User: What is the target, and where does the binder sit?

Advisor: It is a bacterial FHA domain-containing protein. The site is a largely nonpolar patch of strands bordered by loops rich in charged and polar residues. None of the binders here has been made or tested, so structures and binding effects alike are predictions.

User: Here is the target: MDSKLLLQSTDSPPSSVQVSLLTTDGFVLGRSDSRSSFIPDIDLADFKALEKGVSRRHAVIVRYQEKPHILDLNSINGTFLNGKRLKPDNPYMLTSGDQLGLGDLLLTISLEQ

And the starting design, a helical minibinder: MSDALERLFDILKAFGDFTPEQVERIRRILSELEEVADEDEQDQIASAFFRAVSMDSIREQPEAGIEILEELLRRAKQ

Predicted starting complex, target first:
Amino acid sequence: MDSKLLLQSTDSPPSSVQVSLLTTDGFVLGRSDSRSSFIPDIDLADFKALEKGVSRRHAVIVRYQEKPHILDLNSINGTFLNGKRLKPDNPYMLTSGDQLGLGDLLLTISLEQ
Amino acid sequence: MSDALERLFDILKAFGDFTPEQVERIRRILSELEEVADEDEQDQIASAFFRAVSMDSIREQPEAGIEILEELLRRAKQ
């Protein structure tokens, strides 16, 4: 079973974040905003998220049937998996090597043991 | 109801096989959360729920998920 999820941007140098899949059942992706005290579990503010159209609460990654799945939280600019726009509130399984789009922010998914 | 709680409700209905009575309990809990928590707190509560409750458990143990929502409501009222 995969234990870690790595998200990497396409910037130079790339921004990255890693989360444990063993200790948390789900985590919200988005960007913090100085006008709000809400901070998503994966805060993409340092990934140039505002200019790329990432919502404060953009998507959630949840564990389901031992695999990570992503759900769009009805984001303003949409969530994309390998170029395909996801239907809000519907789960889509993540696989290592997938490209995740949050608006215009592109992230490569890596699953590690 | 804020967007965060609406998304949570829709996701729970999509993953769960709740009885009509359980759906009404969830609706009531979320309505009470809307009354006692501001928008930022509602966002945090929805995130806390996802951290604590697996999607497998929503279908397999629906009462456990509702009990977590009730605990989040109790904490919000303090």
């Amino acid at each position: 079973m995969d234990s870690k999820l790595l998200l990497q941007s396409t910037d130079s140098p790339p921004s990255s974040v890693q989360v444990s899949l063993l200790t948390t059942d789900g985590f919200v992706l988005g960007r913090s905003d100085s006008r709000s005290s809400f901070i998503p579990d994966i805060d993409l503010a340092d990934f140039k998220a505002l200019e790329k159209g990432v919502s404060r609460r953009h998507a959630v990654i949840v564990r389901y049937q031992e695999k990570p799945h992503i759900l769009d939280l009805n984001s303003i600019n949409g969530t994309f998996l390998n170029g395909k726009r996801l239907k809000p509130d519907n789960p889509y399984m993540l696989t290592s090597g997938d490209q995740l789009g949050l608006g215009d922010l592109l992230l490569t998914i890596s699953l590690e043991q | 109801m804020s967007d965060a709680l609406e998304r949570l409700f829709d996701i729970l209905k999509a993953f769960g096989d709740f009885t009509p009575e359980q759906v009404e309990r969830i609706r009531r809990i979320l309505s009470e959360l809307e009354e006692v928590a501001d928008e930022d707190e509602q966002d945090q509560i929805a995130s806390a729920f996802f951290r604590a409750v697996s999607m497998d458990s929503i279908r397999e143990q629906p009462e456990a998920g509702i009990e977590i929502l009730e605990e989040l409501l109790r904490r919000a009222k303090q």

Binder R7 pairs with target D89 and lies against L73; F15 rests on target Y64, L71 and P91; D43 meets target F38, R56 and R57; and R51 meets target T24, D25 and D41. Would R7H, F15L, D43Y and R51L together be an upgrade for binding?

Advisor: No, a large predicted downgrade, with no reliable pose. Losing three salt bridges and an aromatic ring may be too much, but no single mutation can be blamed.

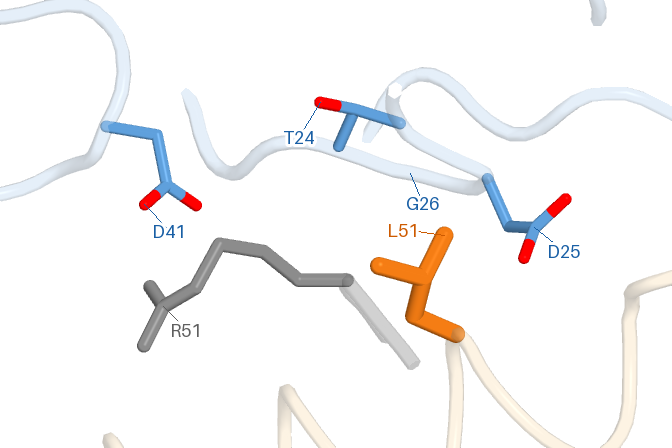
R51L near target T24, D25, G26 and D41, with the old side chain gray, the new one orange and target residues blue. Throughout, dashed lines are the polar contacts of just the one model drawn; the description keeps to bonds found in a majority of the models.

User: How is binding affected by R7D alone, replacing that helix 1 arginine beside target D89 and L73?

Advisor: Positively, in the prediction. D7 forms a salt bridge with target R57, hydrogen-bonds to N74 and touches L73 and D89. The new partners seem to outweigh the like charge of D89. This mutant becomes the running best.

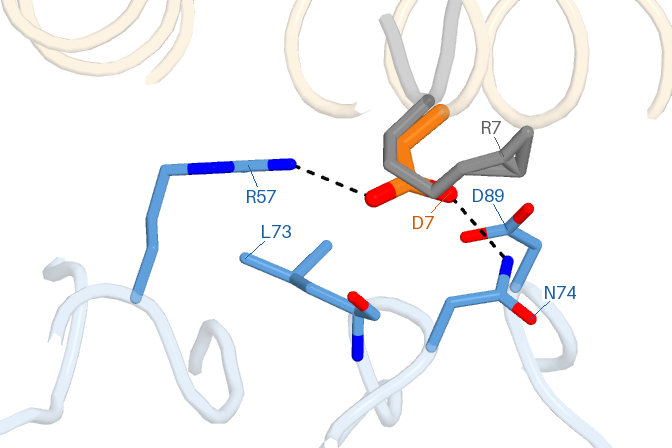
R7D with target R57, L73, N74 and D89.

User: Besides those D7 contacts, binder I11 lies on target L71 and D89, and M55 on target V62 and Y64. What happens with D7L, I11Y and M55S?

Advisor: Predicted binding gets much weaker, and the placement is uncertain. The lost charge, the bulkier ring at 11 or the shortened side chain at 55 could each contribute.

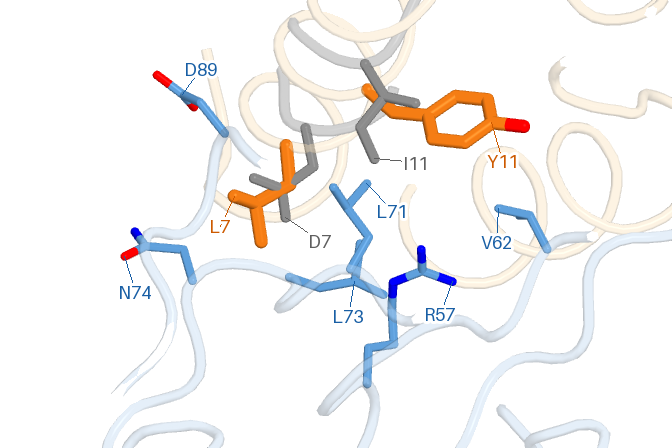
D7L and I11Y with target R57, L71, L73 and D89.

User: Binder D40, in helix 3, hydrogen-bonds to target S36 and S37. Suppose someone swapped in D40L. An upgrade?

Advisor: No, a steep predicted downgrade that leaves no dependable pose. Leucine's side chain cannot hydrogen-bond, which probably leaves that serine loop unanchored.

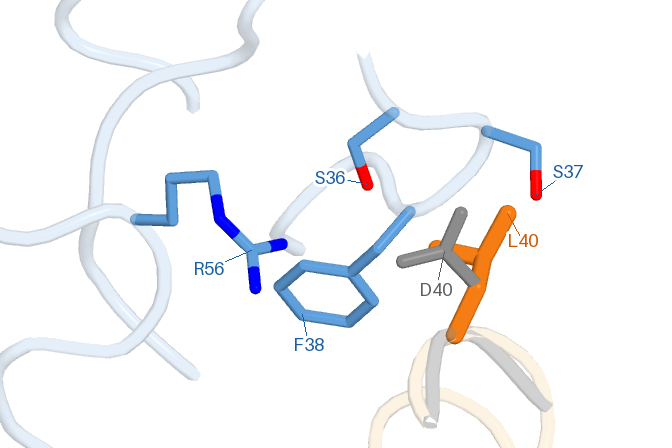
D40L with target S36, S37, F38 and R56.

User: Binder F50, in helix 3, lies on target V60 and makes a backbone hydrogen bond with G26. How does F50Y affect binding?

Advisor: Positively, by prediction, and it joins the running best. Y50 keeps the backbone bond and rests against target G26, V28 and V60. The hydroxyl has no evident partner, so the gain may come from fuller coverage of the strands.

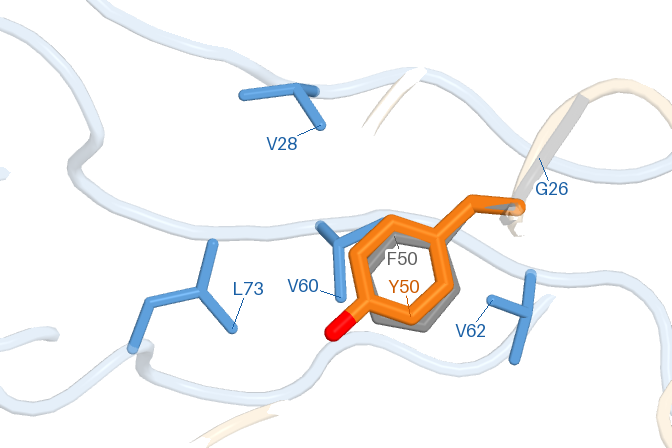
F50Y with target G26, V28 and V60.

User: Binder D7 pairs with target R57, Y50 covers those strands, R51 pairs with target D41, and D56 meets target Y64 and the Q65 backbone. What if we go with D7H, Y50E, R51H and D56Y?

Advisor: Binding is expected to weaken greatly, with no clear docking. Two salt bridges are likely lost and a charge lands on a nonpolar patch, though their shares are unknown.

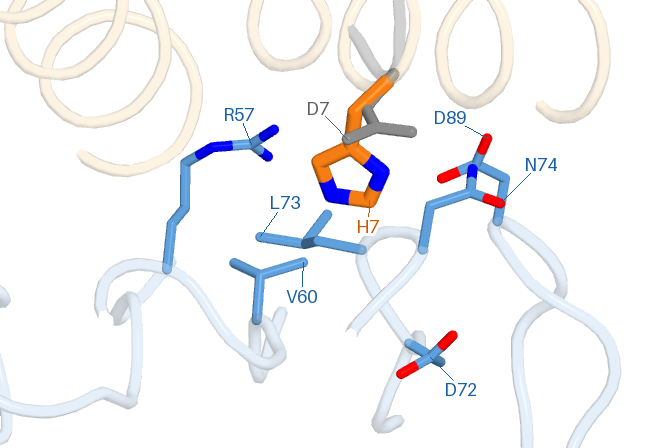
D7H with target R57, L73, N74 and D89.

User: Binder V53, in a loop, only grazes target D25. Would V53T be an upgrade?

Advisor: No, a predicted downgrade. T53 grazes D25 too, and binder M55 gains a backbone hydrogen bond with target R63, so the contacts don't explain the loss.

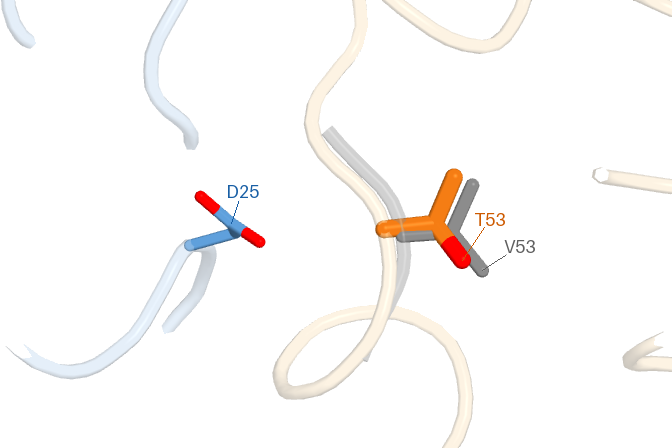
V53T with target D25.

User: Binder F15 lies on target V62, Y64, L71 and P91, R51 pairs with target D41, A52 skims target D25, and S54 rests on it. How is binding affected by F15N, R51A, A52I and S54T?

Advisor: Very negatively, the prediction says, and no pose is convincing. Removing both the ring and the arginine is a plausible cause, though neither is isolated here.

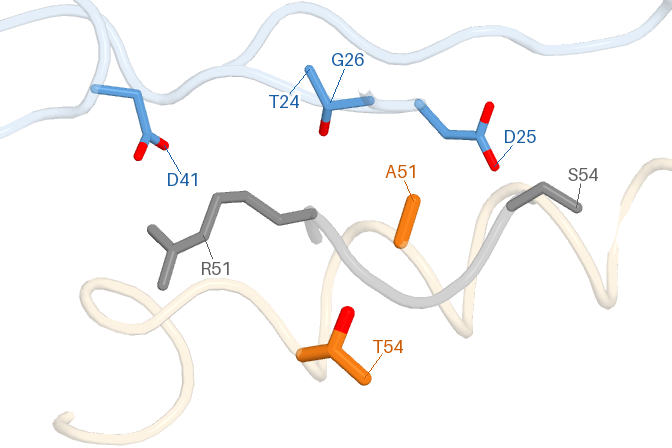
R51A and S54T with target T24, D25, G26 and D41.

User: What happens if binder Y50, over target G26, V28 and V60, is mutated alone, as Y50Q?

Advisor: Predicted binding gets far weaker, without a settled pose. Glutamine could still make the backbone bond, so the valines probably need a broad ring against them.

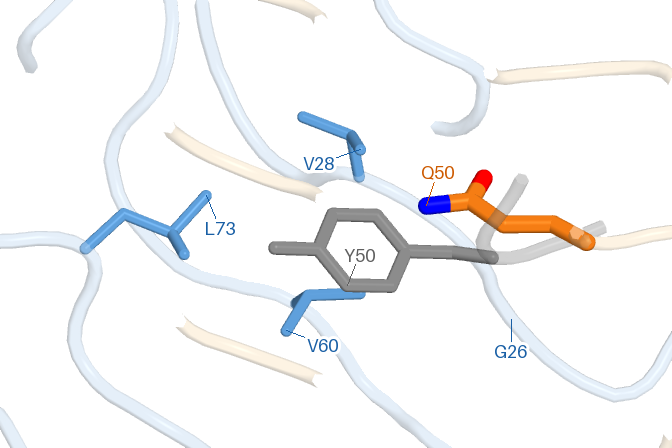
Y50Q with target G26, V28 and V60.

User: Suppose binder F15, in helix 1 against target V62, Y64, L71 and P91, takes F15Y. Is that an upgrade?

Advisor: No, a large predicted downgrade. Of those partners, Y15 keeps only P91. This spot seems to have no room for a hydroxyl, so the swap that helps at position 50 hurts here.

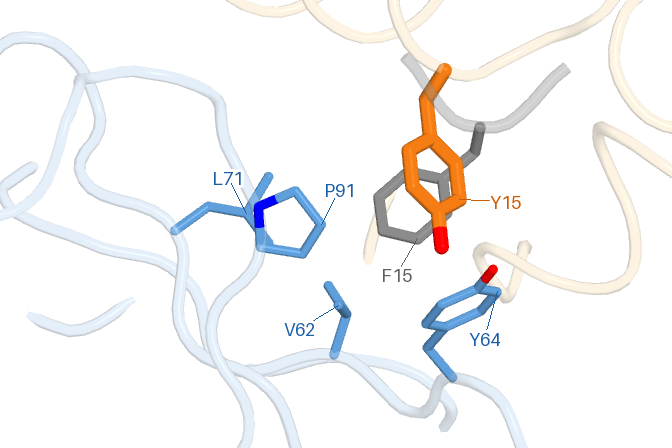
F15Y with target V62, Y64, L71 and P91.

User: Binder D7 pairs with target R57, D43 pairs with target R56 and R57 beside F38, and Y50 covers the valines. How do D7R, D43S and Y50F affect binding?

Advisor: The predicted effect is strongly negative, with no trustworthy pose. This mutant undoes both earlier gains and removes another acid, probably leaving the target's arginines short of partners.

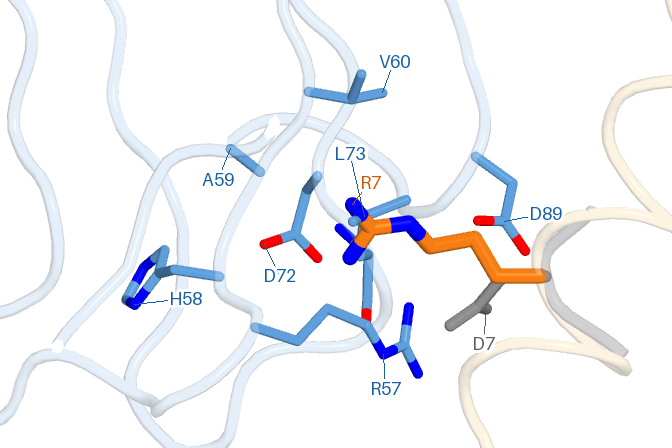
D7R with target R57, L73 and D89.

User: What happens with D7E, F15L and R51N? Binder D7 bonds to target R57 and N74, F15 sits in its nonpolar patch, and R51 pairs with target D41.

Advisor: Binding is predicted to get much weaker. E7 keeps target R57 but loses N74, L15 touches only target Y64 and P91, and N51 trades the salt bridge for hydrogen bonds to target D41 and the G26 backbone. Together they suggest that similar chemistry cannot replace the original fit.

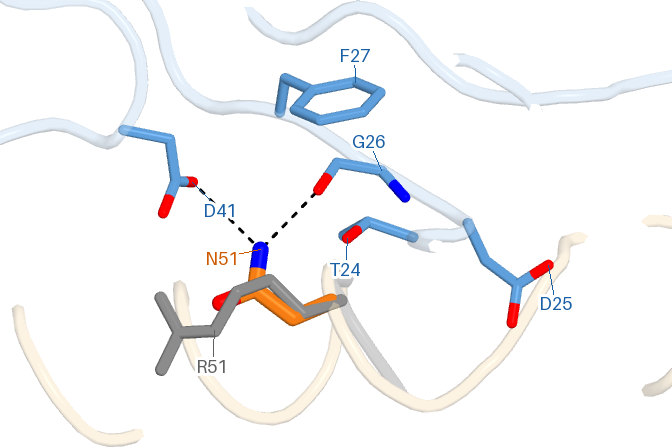
R51N with target T24, D25, G26 and D41.

User: Binder R51, in helix 3, has that D41 salt bridge and a backbone bond with target D25. Would R51E alone be an upgrade?

Advisor: No, a severe predicted downgrade, with no firm placement. An acid facing target D25 and D41 likely turns attraction into repulsion.

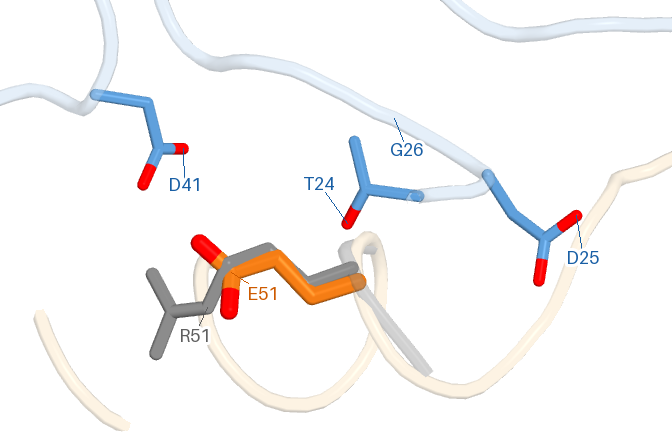
R51E with target T24, D25, G26 and D41.

User: Binder A14 just brushes target D89, S47 brushes target V28, F38 and D41, and V53 brushes target D25. How is binding affected by A14Y, S47A and V53I?

Advisor: Positively, as modelled, and all three enter the running best. Y14 lies against target N90 and P91, A47 settles on target V28, and I53 remains marginal. Added nonpolar contact may explain the gain, but the credit can't be divided.

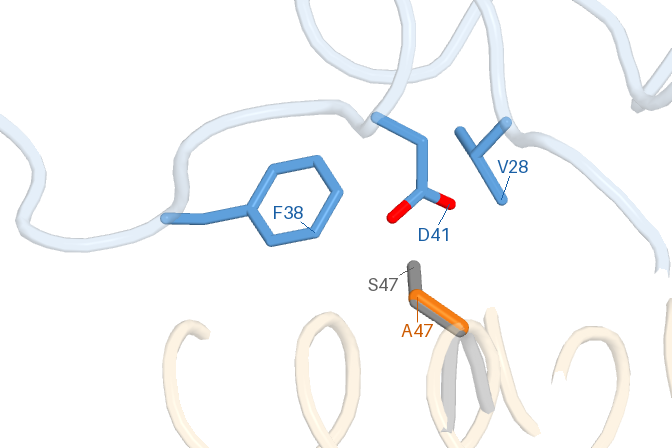
S47A with target V28, F38 and D41.

User: Binder D7 holds target R57 and N74, Y14 lies on target N90 and P91, E39 has no lasting contact, and Q44 meets target S37 and F38. What if we go with D7F, Y14K, E39D and Q44K?

Advisor: Predicted binding gets far weaker. F7 touches target L73 and D89 but loses both polar links. K14 hydrogen-bonds to target N90 but leaves P91, K44 keeps its partners, and D39 stays clear. The losses at 7 and 14 are the likeliest causes.

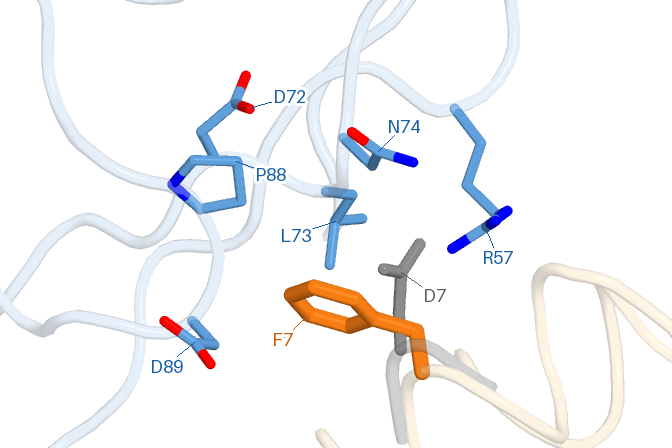
D7F with target R57, L73, N74 and D89.

User: Binder A4 touches target R57, F15 target Y64 and P91, A47 target V28, and S54 target R63. Would A4I, F15Y, A47E and S54N be an upgrade?

Advisor: No, a major predicted downgrade, and the pose is unresolved. F15Y is already costly alone, and E47 may add an unwelcome charge near target V28 and D41.

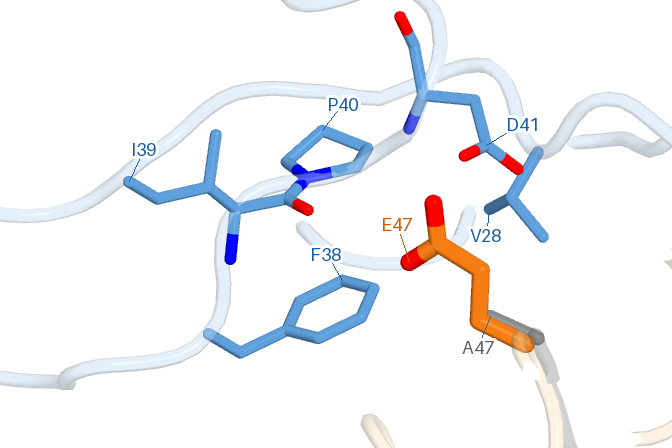
A47E with target V28, F38 and D41.

User: Binder L5, E32 and Q42 have no lasting target contact, and R59 only skims target Y64. How do L5F, E32Q, Q42L and R59A affect binding?

Advisor: Positively, in the prediction, so all four pass into the running best. The contacts are essentially unchanged and don't account for it. An effect on the binder's own fold is only a guess.

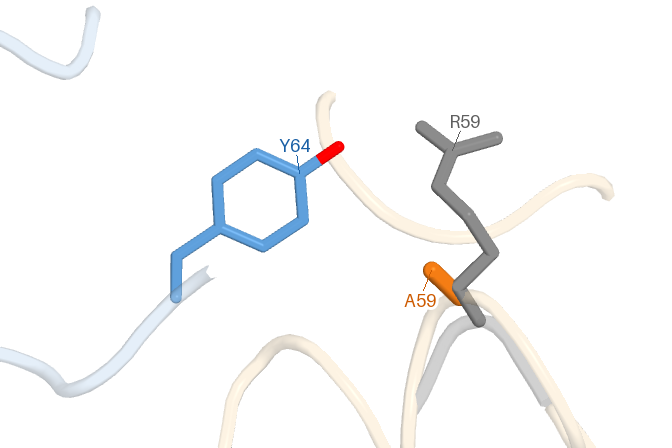
R59A with target Y64.

User: Binder D10 sits against like-charged target D89, Y14 on target N90 and P91, Q44 on target F38, and A52 at the edge of target D25. What happens with D10S, Y14W, Q44Y and A52N?

Advisor: Nothing really; predicted binding is roughly unchanged, and the running best stays. S10 removes the like charge, W14 keeps target P91 and hydrogen-bonds to N90, Y44 bonds to the target backbone at S37 and I39, and N52 stays marginal. These positions may be tolerant, or gains and losses may cancel.

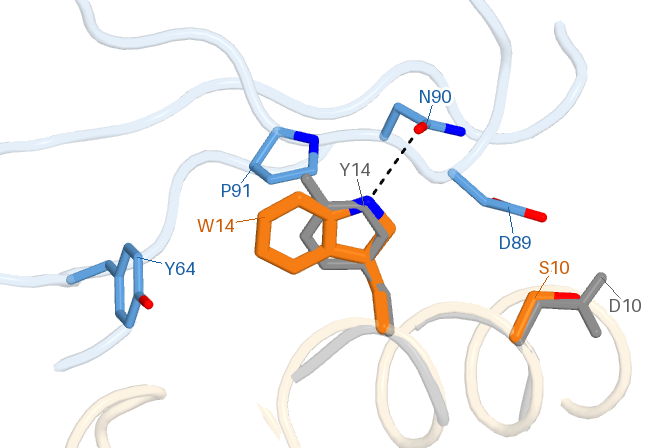
Y14W and D10S with target D89, N90 and P91.

User: Binder D40 bonds to target S36 and S37 and now also pairs with R56. Would D40Y be an upgrade?

Advisor: No, a large predicted downgrade, with no credible pose. As with leucine, the likely problem is losing a compact carboxylate that serves several partners.

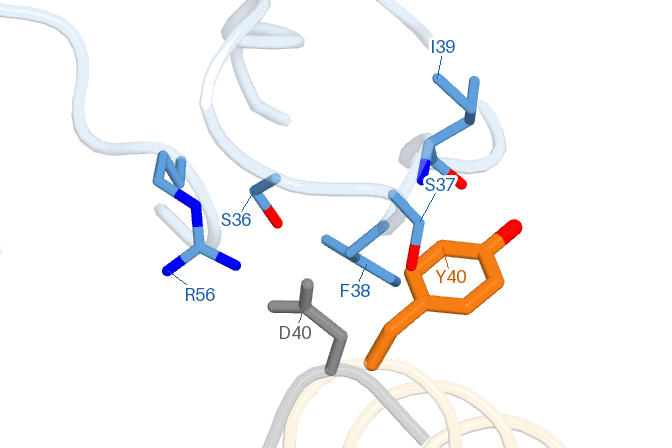
D40Y with target S36, S37, F38 and R56.

User: Which design is best overall?

Advisor: The mutant carrying L5F, R7D, A14Y, E32Q, Q42L, S47A, F50Y, V53I and R59A. It has a confidently modelled interface and is predicted to bind far better than the start.

Its sequence is: MSDAFEDLFDILKYFGDFTPEQVERIRRILSQLEEVADEDELDQIAAAFYRAISMDSIAEQPEAGIEILEELLRRAKQ

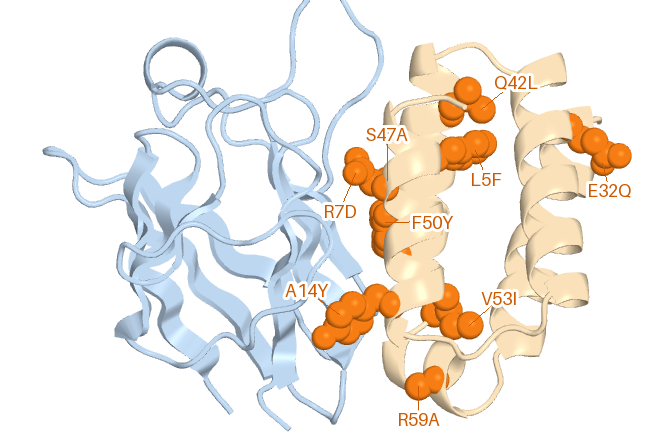
The final complex, with the target pale blue, the binder pale orange and side chains that differ from the start as orange spheres.

User: So what does this target want from a binder?

Advisor: The predictions favor rings on the nonpolar patch and matched charges around it. That means binder Y50 over target G26, V28 and V60, and binder F15 against target Y64 and P91. It also means binder D7 for target R57 and N74, binder D40 for target S36, S37 and R56, and binder R51 for target D41.

Support is less direct for binder D43 beside the target's arginines, an aromatic at 14, a small side chain at 47, and nonpolar ones at 11 and 55, since these change only in groups. The predictions argue against tyrosine at 15, bulky uncharged residues at 40, glutamine at 50, an acid at 51 and threonine at 53.